The site on this Bacteroidota ribonuclease P protein component posed a mixed chemical problem. A nonpolar patch of leucine, valine, phenylalanine and isoleucine lay beside a basic rim of arginines and lysine, so a binder had to bury grease while accommodating positive charge next door.

Target sequence: MNSQHLPKNMRVRGLKAVHTLFDLGESFFIHPFRVVYVYRGGESLQPVRLLVSVSRRNFRRAVDRNVLKRRIKEGWRKNIGPETEKLKNMDVGLIYVSKKIEQYSSIEDKIIQIIERLNHLNEGSQ

Starting minibinder, 66 residues: DDDDEDEGGLSEEEYDELRQLVLSIRRIAERKAPTPEEVQQFMDMAYDFAEEQLSEKQLERLKAEQ

A model of the two together, with the target as the first chain:
């Protein structure tokens, strides 16, 4: 990954998209994340989009928030690929709720678990 | 305090739309979330999203209006 941020088409952007995520989204918890997700209707298939939150309430220093956001976005980007094609047109919010700066490997492990759960829900498999 | 160096923010109309979004998210969270802590988590996300959009001056204004 050569960018500090996900491409624009892989980020939840715009007021309507964020409103829809909270208004119509469902949530679950996998420590240290509160996960919110929603399917967006659309004219065409689009990649999954991400919104990451690390609050000023838990981390007063911007450097700490930026470290966490970078780790979370990197873990997400590295683990979205052919297996996540089934998440098309999904918007996902990751709310970091821990007061500790978790190590990258721990964050990535939980992101993998989140992606697996989202992928399972999306397929409606049984 | 307005030397016109605040170039990274939203127009006044866009600012108001973002402010209304934050208010709407609070109402949604209070309706949907099972606990006050979960409401706060959703509000934390709303403000963090706003921080990505707003200049520092606009963010302080938004927080002061809440």
């Amino acid at each position: 990954m050569n960018s500090q941020h996900l491409p624009k088409n892989m980020r939840v952007r715009g007021l309507k998209a964020v409103h829809t995520l909270f208004d119509l989204g469902e949530s679950f918890f996998i420590h240290p994340f509160r996960v919110v997700y929603v399917y967006r209707g659309g004219e065409s298939l689009q990649p999954v989009r991400l919104l990451v939150s690390v609050s000023r309430r838990n981390f007063r220093r911007a450097v700490d928030r930026n470290v966490l956001k970078r780790r979370i976005k990197e873990g997400w980007r590295k683990n979205i690929g052919p297996e996540t094609e089934k998440l098309k047109n999904m918007d996902v919010g990751l709310i970091y709720v821990s007061k500790k700066i978790e190590q990258y490997s721990s964050i990535e492990d939980k992101i993998i678990q989140i992606i697996e759960r989202l992928n399972h829900l999306n397929e409606g498999s049984q | 305090d307005d030397d016109d160096e605040d170039e990274g923010g939203l127009s006044e109309e866009e600012y108001d739309e973002l402010r209304q979004l934050v208010l709407s998210i609070r109402r949604i969270a209070e309706r949907k979330a099972p606990t006050p802590e979960e409401v706060q988590q959703f509000m934390d996300m709303a403000y963090d999203f706003a921080e990505e959009q707003l200049s520092e001056k606009q963010l302080e204004r938004l927080k002061a209006e809440q």

All structures and outcomes here were computed rather than measured, so every effect on binding is a prediction. The binder's first helix lay against the target helix bearing Leu15, Val18, His19 and Phe22. Its second crossed the target's strands and reached the basic rim, and its third approached target Arg56. Each round applied swaps to the incumbent, the best binder so far.

## Round 1: positions 49 and 59

Phenylalanine 49 to tyrosine with leucine 59 to methionine was annotated as roughly neutral for predicted affinity. Phe49 had rested on target Leu15 and Val18. Tyrosine kept Val18 and traded Leu15 for a hydrogen bond to the target's Gly14 backbone, plausibly an even exchange. The methionine gave up only a faint touch on target Arg56. The starting design remained the incumbent.

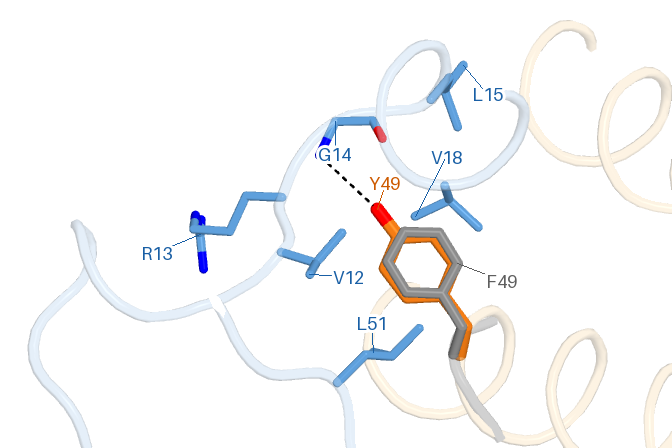
Phenylalanine 49 to tyrosine, with the old side chain gray, the new one orange, and target residues including Gly14, Leu15 and Val18 blue. Each close-up shows one of several predicted models, with close polar atoms joined by dashes; the discussion ignores those that don't recur across predictions.

## Round 2: positions 21 and 49

Leucine 21 to tyrosine with phenylalanine 49 to histidine was predicted to disfavor complex formation strongly, and was dropped. Tyr21 met the same target residues as the leucine, Leu15, Val18 and His19, while His49 kept Val18 but lost Leu15. Such modest changes hardly explained the penalty, though both new side chains brought polar groups to a largely nonpolar surface.

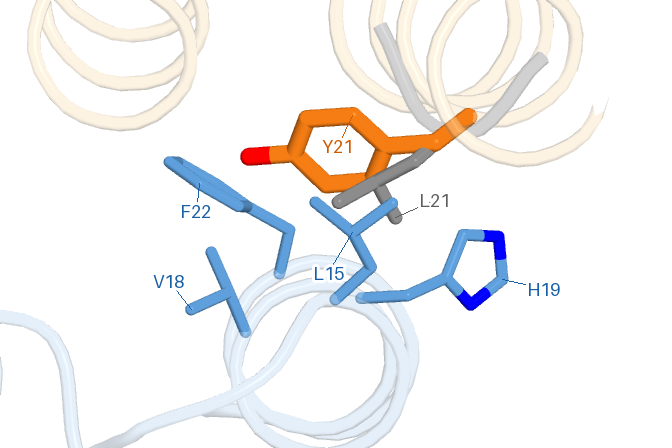
Leucine 21 to tyrosine beside target Leu15, Val18, His19 and Phe22.

## Round 3: positions 21, 25, 32 and 51

For leucine 21 to alanine, isoleucine 25 to valine, lysine 32 to valine and glutamate 51 to glutamine, the modelled outcome was a greatly destabilized complex. The variant could not be placed reliably, and the incumbent stayed. Leu21 and Ile25 had covered the target helix, Lys32 had hydrogen-bonded to the backbone at its end, and Glu51 had paired with target Arg56 and Arg65. Probably too many supports were weakened at once.

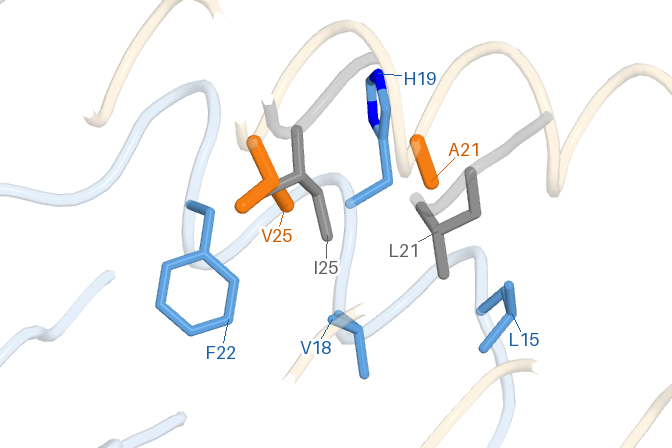
Leucine 21 to alanine and isoleucine 25 to valine, with target Leu15, Val18, His19 and Phe22.

## Round 4: positions 45 and 54

On methionine 45 to alanine with leucine 54 to methionine, the computed call was better, and both swaps entered the incumbent. Met45 had reached target Phe22, Leu51, Ser53, Gly93 and Ile95, whereas alanine touched only Phe22 and Ile95. The long side chain may have crowded the second helix against the target's strands. Binder position 54 made no lasting target contact either way, although an indirect contribution could not be excluded.

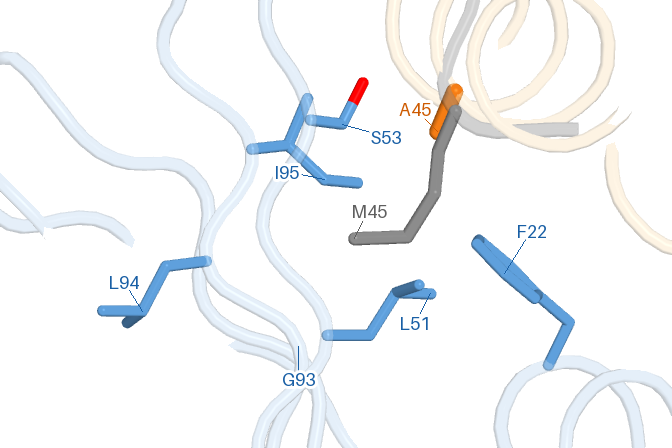
Methionine 45 to alanine among target Phe22, Leu51, Ser53 and Ile95.

## Round 5: positions 38 and 49

Had the binder taken on glutamate 38 to lysine and phenylalanine 49 to leucine, the expected result would have been a large loss of binding, so neither was kept. Glu38 had hydrogen-bonded to target Ser27 and paired with Arg34, while Phe49 had covered target Leu15, Val18 and Leu51. No trustworthy arrangement emerged for the variant, leaving repulsion from Arg34 and loss of the aromatic ring as plausible causes.

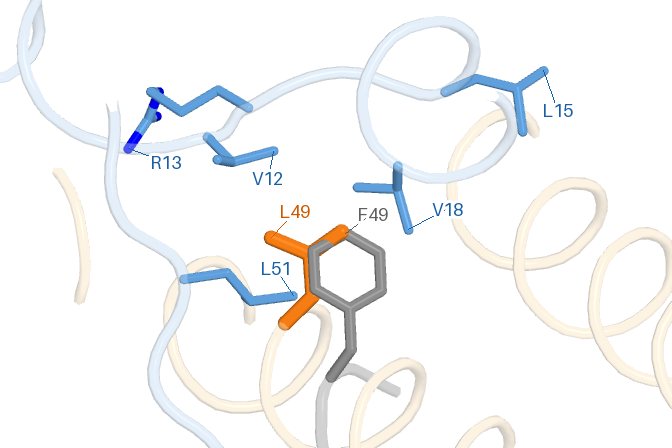
Phenylalanine 49 to leucine near target Leu15, Val18 and Leu51.

## Round 6: positions 4, 28, 38 and 52

Aspartate 4 to glutamine, isoleucine 28 to lysine, glutamate 38 to aspartate and glutamate 52 to tyrosine were annotated as sharply reducing predicted affinity, and were discarded. Lys28 gained a salt bridge to target Asp23 but left His19. The shorter Asp38 kept its bridge to target Arg34 but lost Ser27, and Tyr52 forfeited the bridge to target Lys69. Binder position 4 stayed uninvolved. Binder Leu21 and Lys32 also lost contacts, and the new ion pair apparently could not compensate.

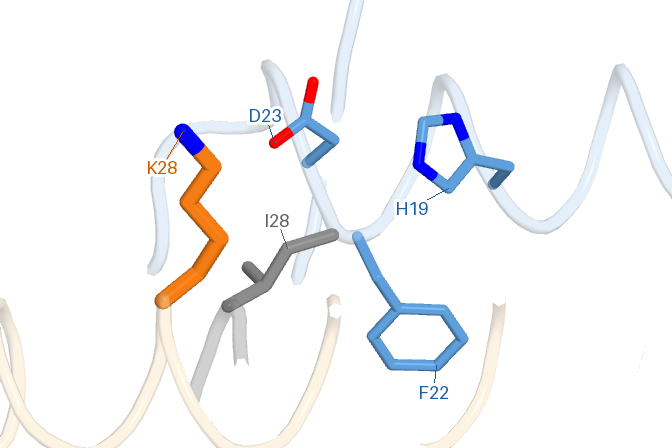
Isoleucine 28 to lysine beside target His19, Phe22 and Asp23.

## Round 7: positions 18 and 59

Leucine 18 to methionine with leucine 59 to methionine likely favored complex formation, according to the prediction, and both were carried forward. Binder residue 18 only grazed target Leu15 before and after, while Met59 lost the leucine's contact with target Arg56. The contacts did not explain this gain.

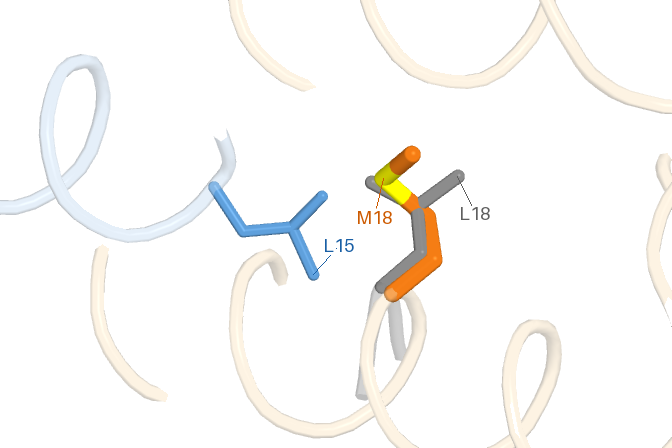
Leucine 18 to methionine next to target Leu15.

## Round 8: positions 21 and 40

The modelled outcome of leucine 21 to valine with glutamine 40 to histidine was a much less stable complex, so the incumbent stood. Valine retained target Leu15 and His19 but no longer reached Val18. His40 merely brushed target Arg57, where glutamine had rested, and binder Glu51 lost its bridge to target Arg65. Valine is shorter than leucine and less suited to a helix, and either property could have mattered.

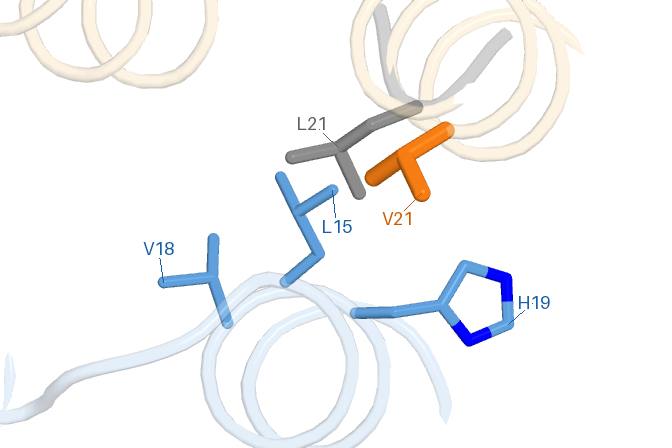
Leucine 21 to valine facing target Leu15, Val18 and His19.

## Round 9: positions 44 and 52

Aspartate 44 to asparagine with glutamate 52 to leucine drew a computed call of worse and was set aside. Asn44 still lay against target Ser55 and Arg57, but the neutral amide could not maintain the salt bridge to Arg57. Leu52 similarly gave up the bridge to target Lys69, and binder Glu51 lost its pairing with target Arg65. This suggested that the rim rewarded charge as well as shape.

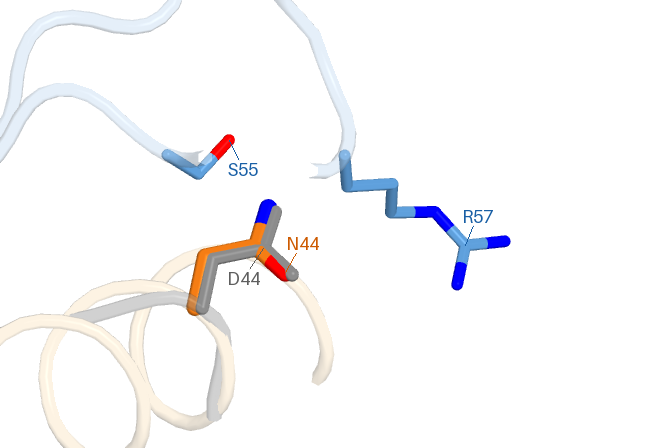
Aspartate 44 to asparagine beside target Ser55 and Arg57.

## Round 10: positions 40 and 42

Had the binder adopted glutamine 40 to arginine and phenylalanine 42 to tyrosine, predicted binding would scarcely have changed, and the incumbent was retained. Arg40 stayed against target Arg57 but introduced a like charge. Tyr42 kept target Phe22 and Ile95, exchanging contact with Val36 for a hydrogen bond to Ser27. The effects may have cancelled, or both may have been small.

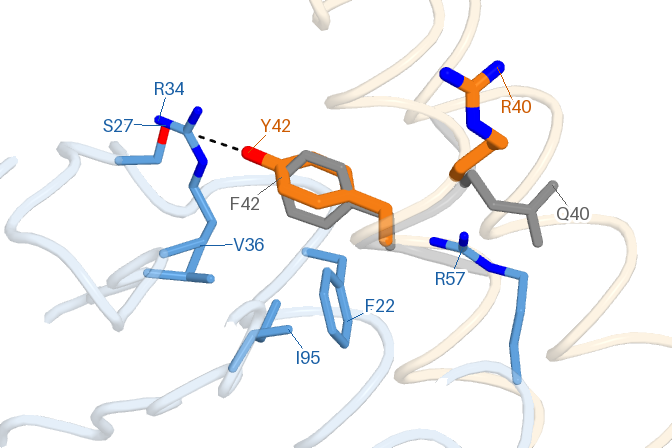
Phenylalanine 42 to tyrosine and glutamine 40 to arginine, with target Phe22, Ser27, Val36, Arg57 and Ile95.

## Round 11: positions 41 and 52

The annotation for glutamine 41 to phenylalanine with glutamate 52 to leucine was reduced predicted affinity, and neither swap survived. Phe41 preserved contact with target Val97 but could not reproduce glutamine's hydrogen bond to Arg34. Leu52 again sacrificed the bridge to target Lys69, and binder Phe42 slipped off target Ile95. Nonpolar groups seemed poor substitutes for these polar partners.

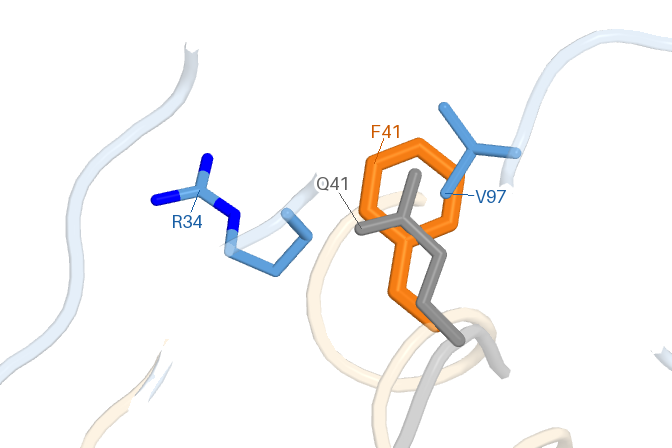
Glutamine 41 to phenylalanine near target Arg34 and Val97.

## Round 12: positions 17, 45, 51 and 52

Glutamate 17 to arginine, alanine 45 to serine, glutamate 51 to threonine and glutamate 52 to lysine were predicted to disfavor complex formation heavily, and were dropped. Arg17 reached target Lys16 and His19, and Ser45 added a hydrogen bond to target Ser53. However, the bridges from binder positions 51 and 52 to target Arg56, Arg65 and Lys69 vanished. The binder also shifted, with Leu21 leaving target Leu15 and Val18, and Ile25 leaving target Phe22. Losses on both rim and patch probably outweighed the additions.

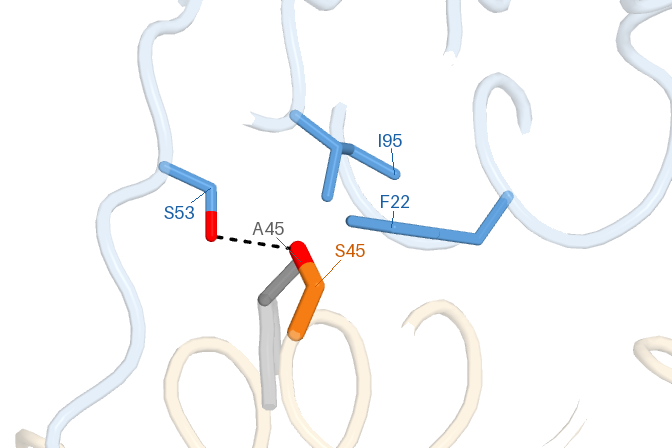
Alanine 45 to serine among target Phe22, Ser53 and Ile95.

## Round 13: positions 24, 42, 51 and 63

For serine 24 to alanine, phenylalanine 42 to tyrosine, glutamate 51 to serine and lysine 63 to glutamate, the modelled outcome was a more stable complex, and all four joined the incumbent. Lys63 had held a positive charge near target Arg56, whereas Glu63 formed a salt bridge with it. Ser51 surrendered bridges to target Arg56 and Arg65 but lay against Arg56, as binder Met59 now did. Tyr42 kept the phenylalanine's partners, and Ala24, like the serine, only skimmed target His19. The charge reversal was the most plausible contributor, though it was not tested alone.

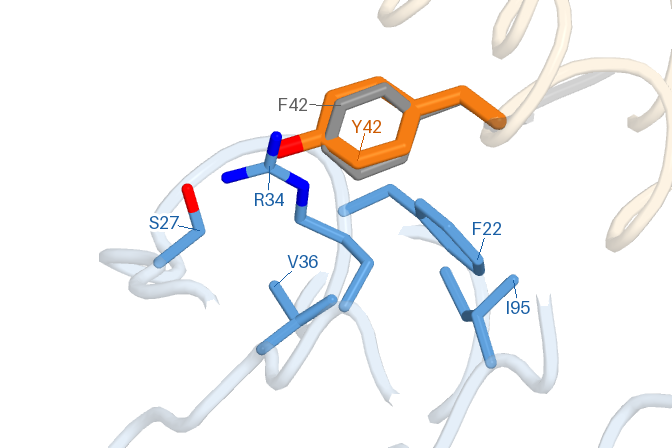
Phenylalanine 42 to tyrosine with target Phe22, Val36 and Ile95.

## Round 14: positions 38, 42, 51 and 66

On glutamate 38 to valine, tyrosine 42 to phenylalanine, serine 51 to glutamate and glutamine 66 to leucine, the computed call was no real difference, leaving the incumbent in place. Val38 lost the bridge to target Arg34, while Glu51 restored those to target Arg56 and Arg65, perhaps offsetting it. Binder Asp48 lost its bond to the target's Val54 backbone. Either ring at binder position 42 made the same contacts, and position 66 remained off the interface.

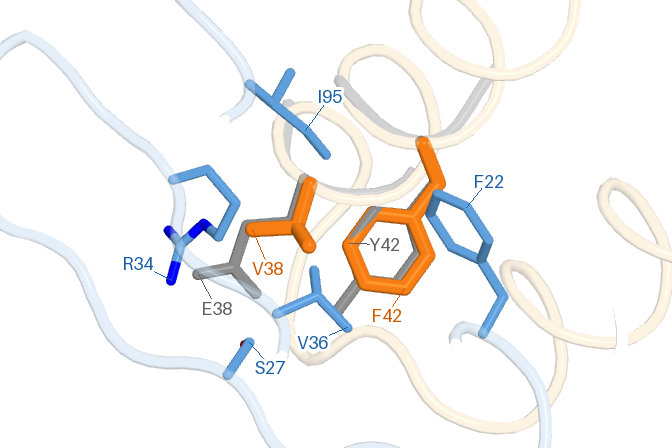
Tyrosine 42 to phenylalanine and glutamate 38 to valine, with target Phe22, Arg34, Val36 and Ile95.

## Round 15: positions 21 and 59

Had the binder taken on leucine 21 to threonine and methionine 59 to glutamate, a severe loss of binding would have been expected, so both were rejected. Small, polar threonine kept target Leu15 but lost Val18 and His19. Despite its charge, Glu59 did not take over methionine's contact with target Arg56, and binder Ser51 and Glu63 also disengaged from that arginine. Either disturbance could have been responsible.

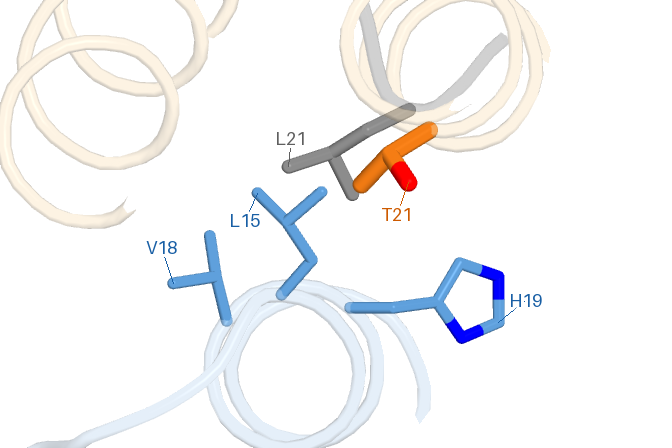
Leucine 21 to threonine facing target Leu15, Val18 and His19.

## Round 16: positions 32 and 47

Lysine 32 to leucine with tyrosine 47 to aspartate was annotated as lowering predicted affinity and was not kept. Lys32 had hydrogen-bonded to the backbone of target Phe22, Asp23 and Gly25, where a helix ended and its carbonyls suited an ammonium group. Leucine could donate no such bonds and only grazed Asp23. Binder position 47 stayed marginal to target Arg56, making the lysine the likelier loss.

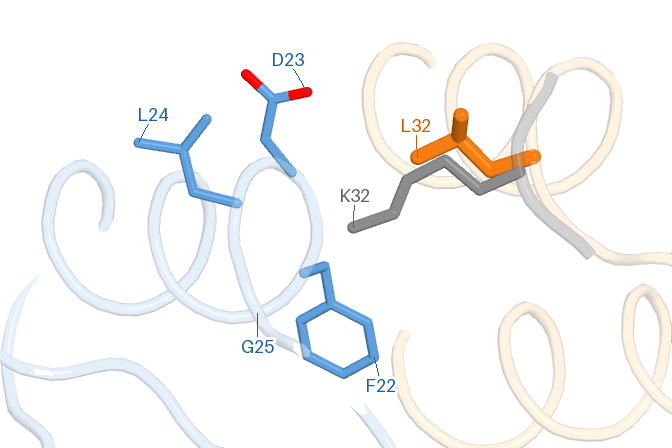
Lysine 32 to leucine beside target Phe22, Asp23, Leu24 and Gly25.

## Round 17: positions 21 and 48

Leucine 21 to alanine with aspartate 48 to histidine likely disfavored complex formation, by a wide computed margin, and the incumbent held. Ala21 retained target Leu15 but fell short of Val18 and His19. His48 kept the hydrogen bond to the target's Val54 backbone and added one to Val52, but lost the salt bridge to Lys69. The extra bond apparently could not replace the missing packing and charge.

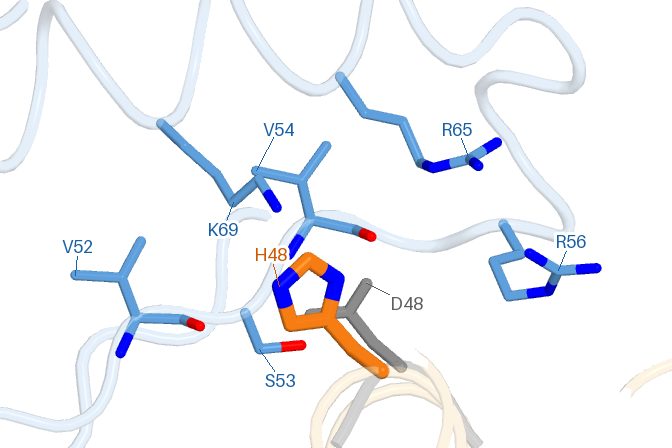
Aspartate 48 to histidine near target Val52, Ser53, Val54 and Lys69.

## Round 18: positions 44 and 48

The modelled outcome of aspartate 44 to serine with aspartate 48 to glutamate was a destabilized complex, and the pair was discarded. Ser44 lost the hydrogen bond to target Ser55 and the bridge to Arg57. Glu48 still paired with target Lys69 but lay against Ser53 without the backbone bond to Val54, suggesting that side-chain length mattered too.

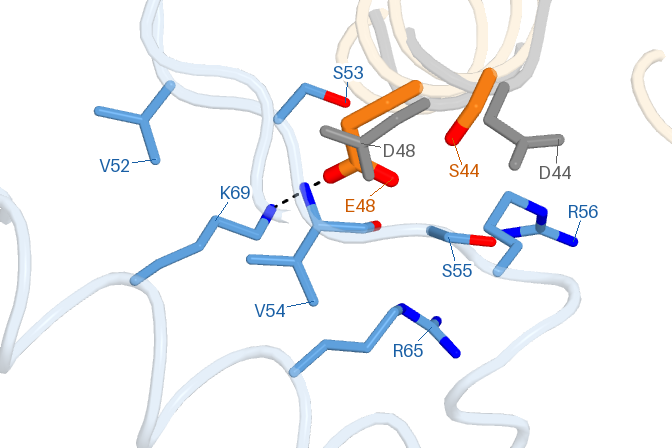
Aspartate 48 to glutamate and aspartate 44 to serine, with target Ser53, Val54, Ser55, Arg57 and Lys69.

## Round 19: positions 45 and 63

Had the binder adopted alanine 45 to asparagine and glutamate 63 to leucine, predicted binding would have weakened, so the incumbent remained. Asn45 kept alanine's contacts and hydrogen-bonded to target Ser53, but binder Ile25 came off target Phe22. Leu63 abandoned the bridge to target Arg56. A polar group against the nonpolar patch and the missing ion pair may both have contributed.

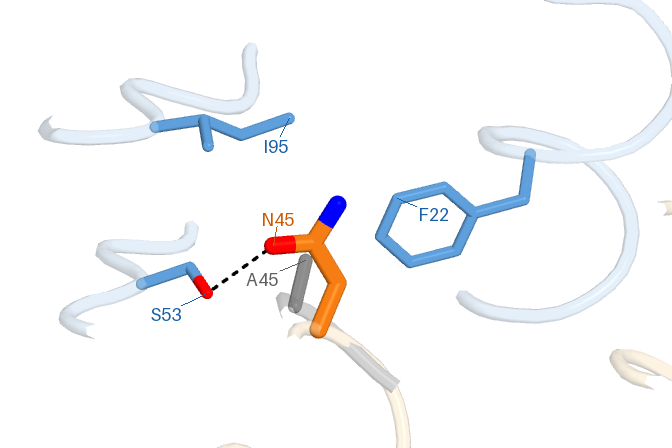
Alanine 45 to asparagine among target Phe22, Ser53 and Ile95.

## The design and the site

The best design came from round 13 and was predicted to bind far better than the start. It combined the swaps of rounds 4, 7 and 13.

Final sequence: DDDDEDEGGLSEEEYDEMRQLVLAIRRIAERKAPTPEEVQQYMDAAYDFASEQMSEKQMERLEAEQ

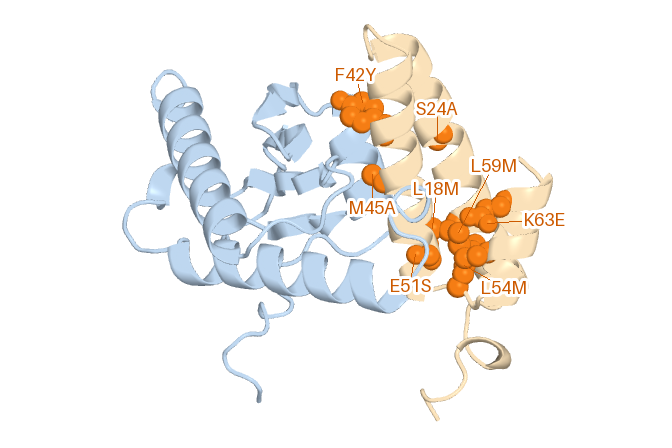
The final complex, with the target pale blue, the binder pale orange, and side chains differing from the start as orange spheres.

Because swaps always came in groups, preferences at single positions remained inferences. On the nonpolar patch, the predictions favored binder Leu21 against target Leu15, Val18 and His19, and every variant replacing it fared far worse. They favored a small, nonpolar Ala45 over target Phe22 and Ile95, flanked by rings at binder positions 42 and 49, where phenylalanine and tyrosine both appeared acceptable.

Around that core, they favored binder Lys32 at the end of the target helix, and well-placed acids along the rim: Asp44 for target Ser55 and Arg57, Asp48 for target Val54 and Lys69, Glu52 for target Lys69, and Glu63 for target Arg56. The acids at binder positions 38 and 51 appeared more negotiable. The predictions argued against shrinking or enlarging binder Leu21, putting long or polar side chains at position 45, removing the favored acids, and gaining a hydrogen bond at the expense of established packing.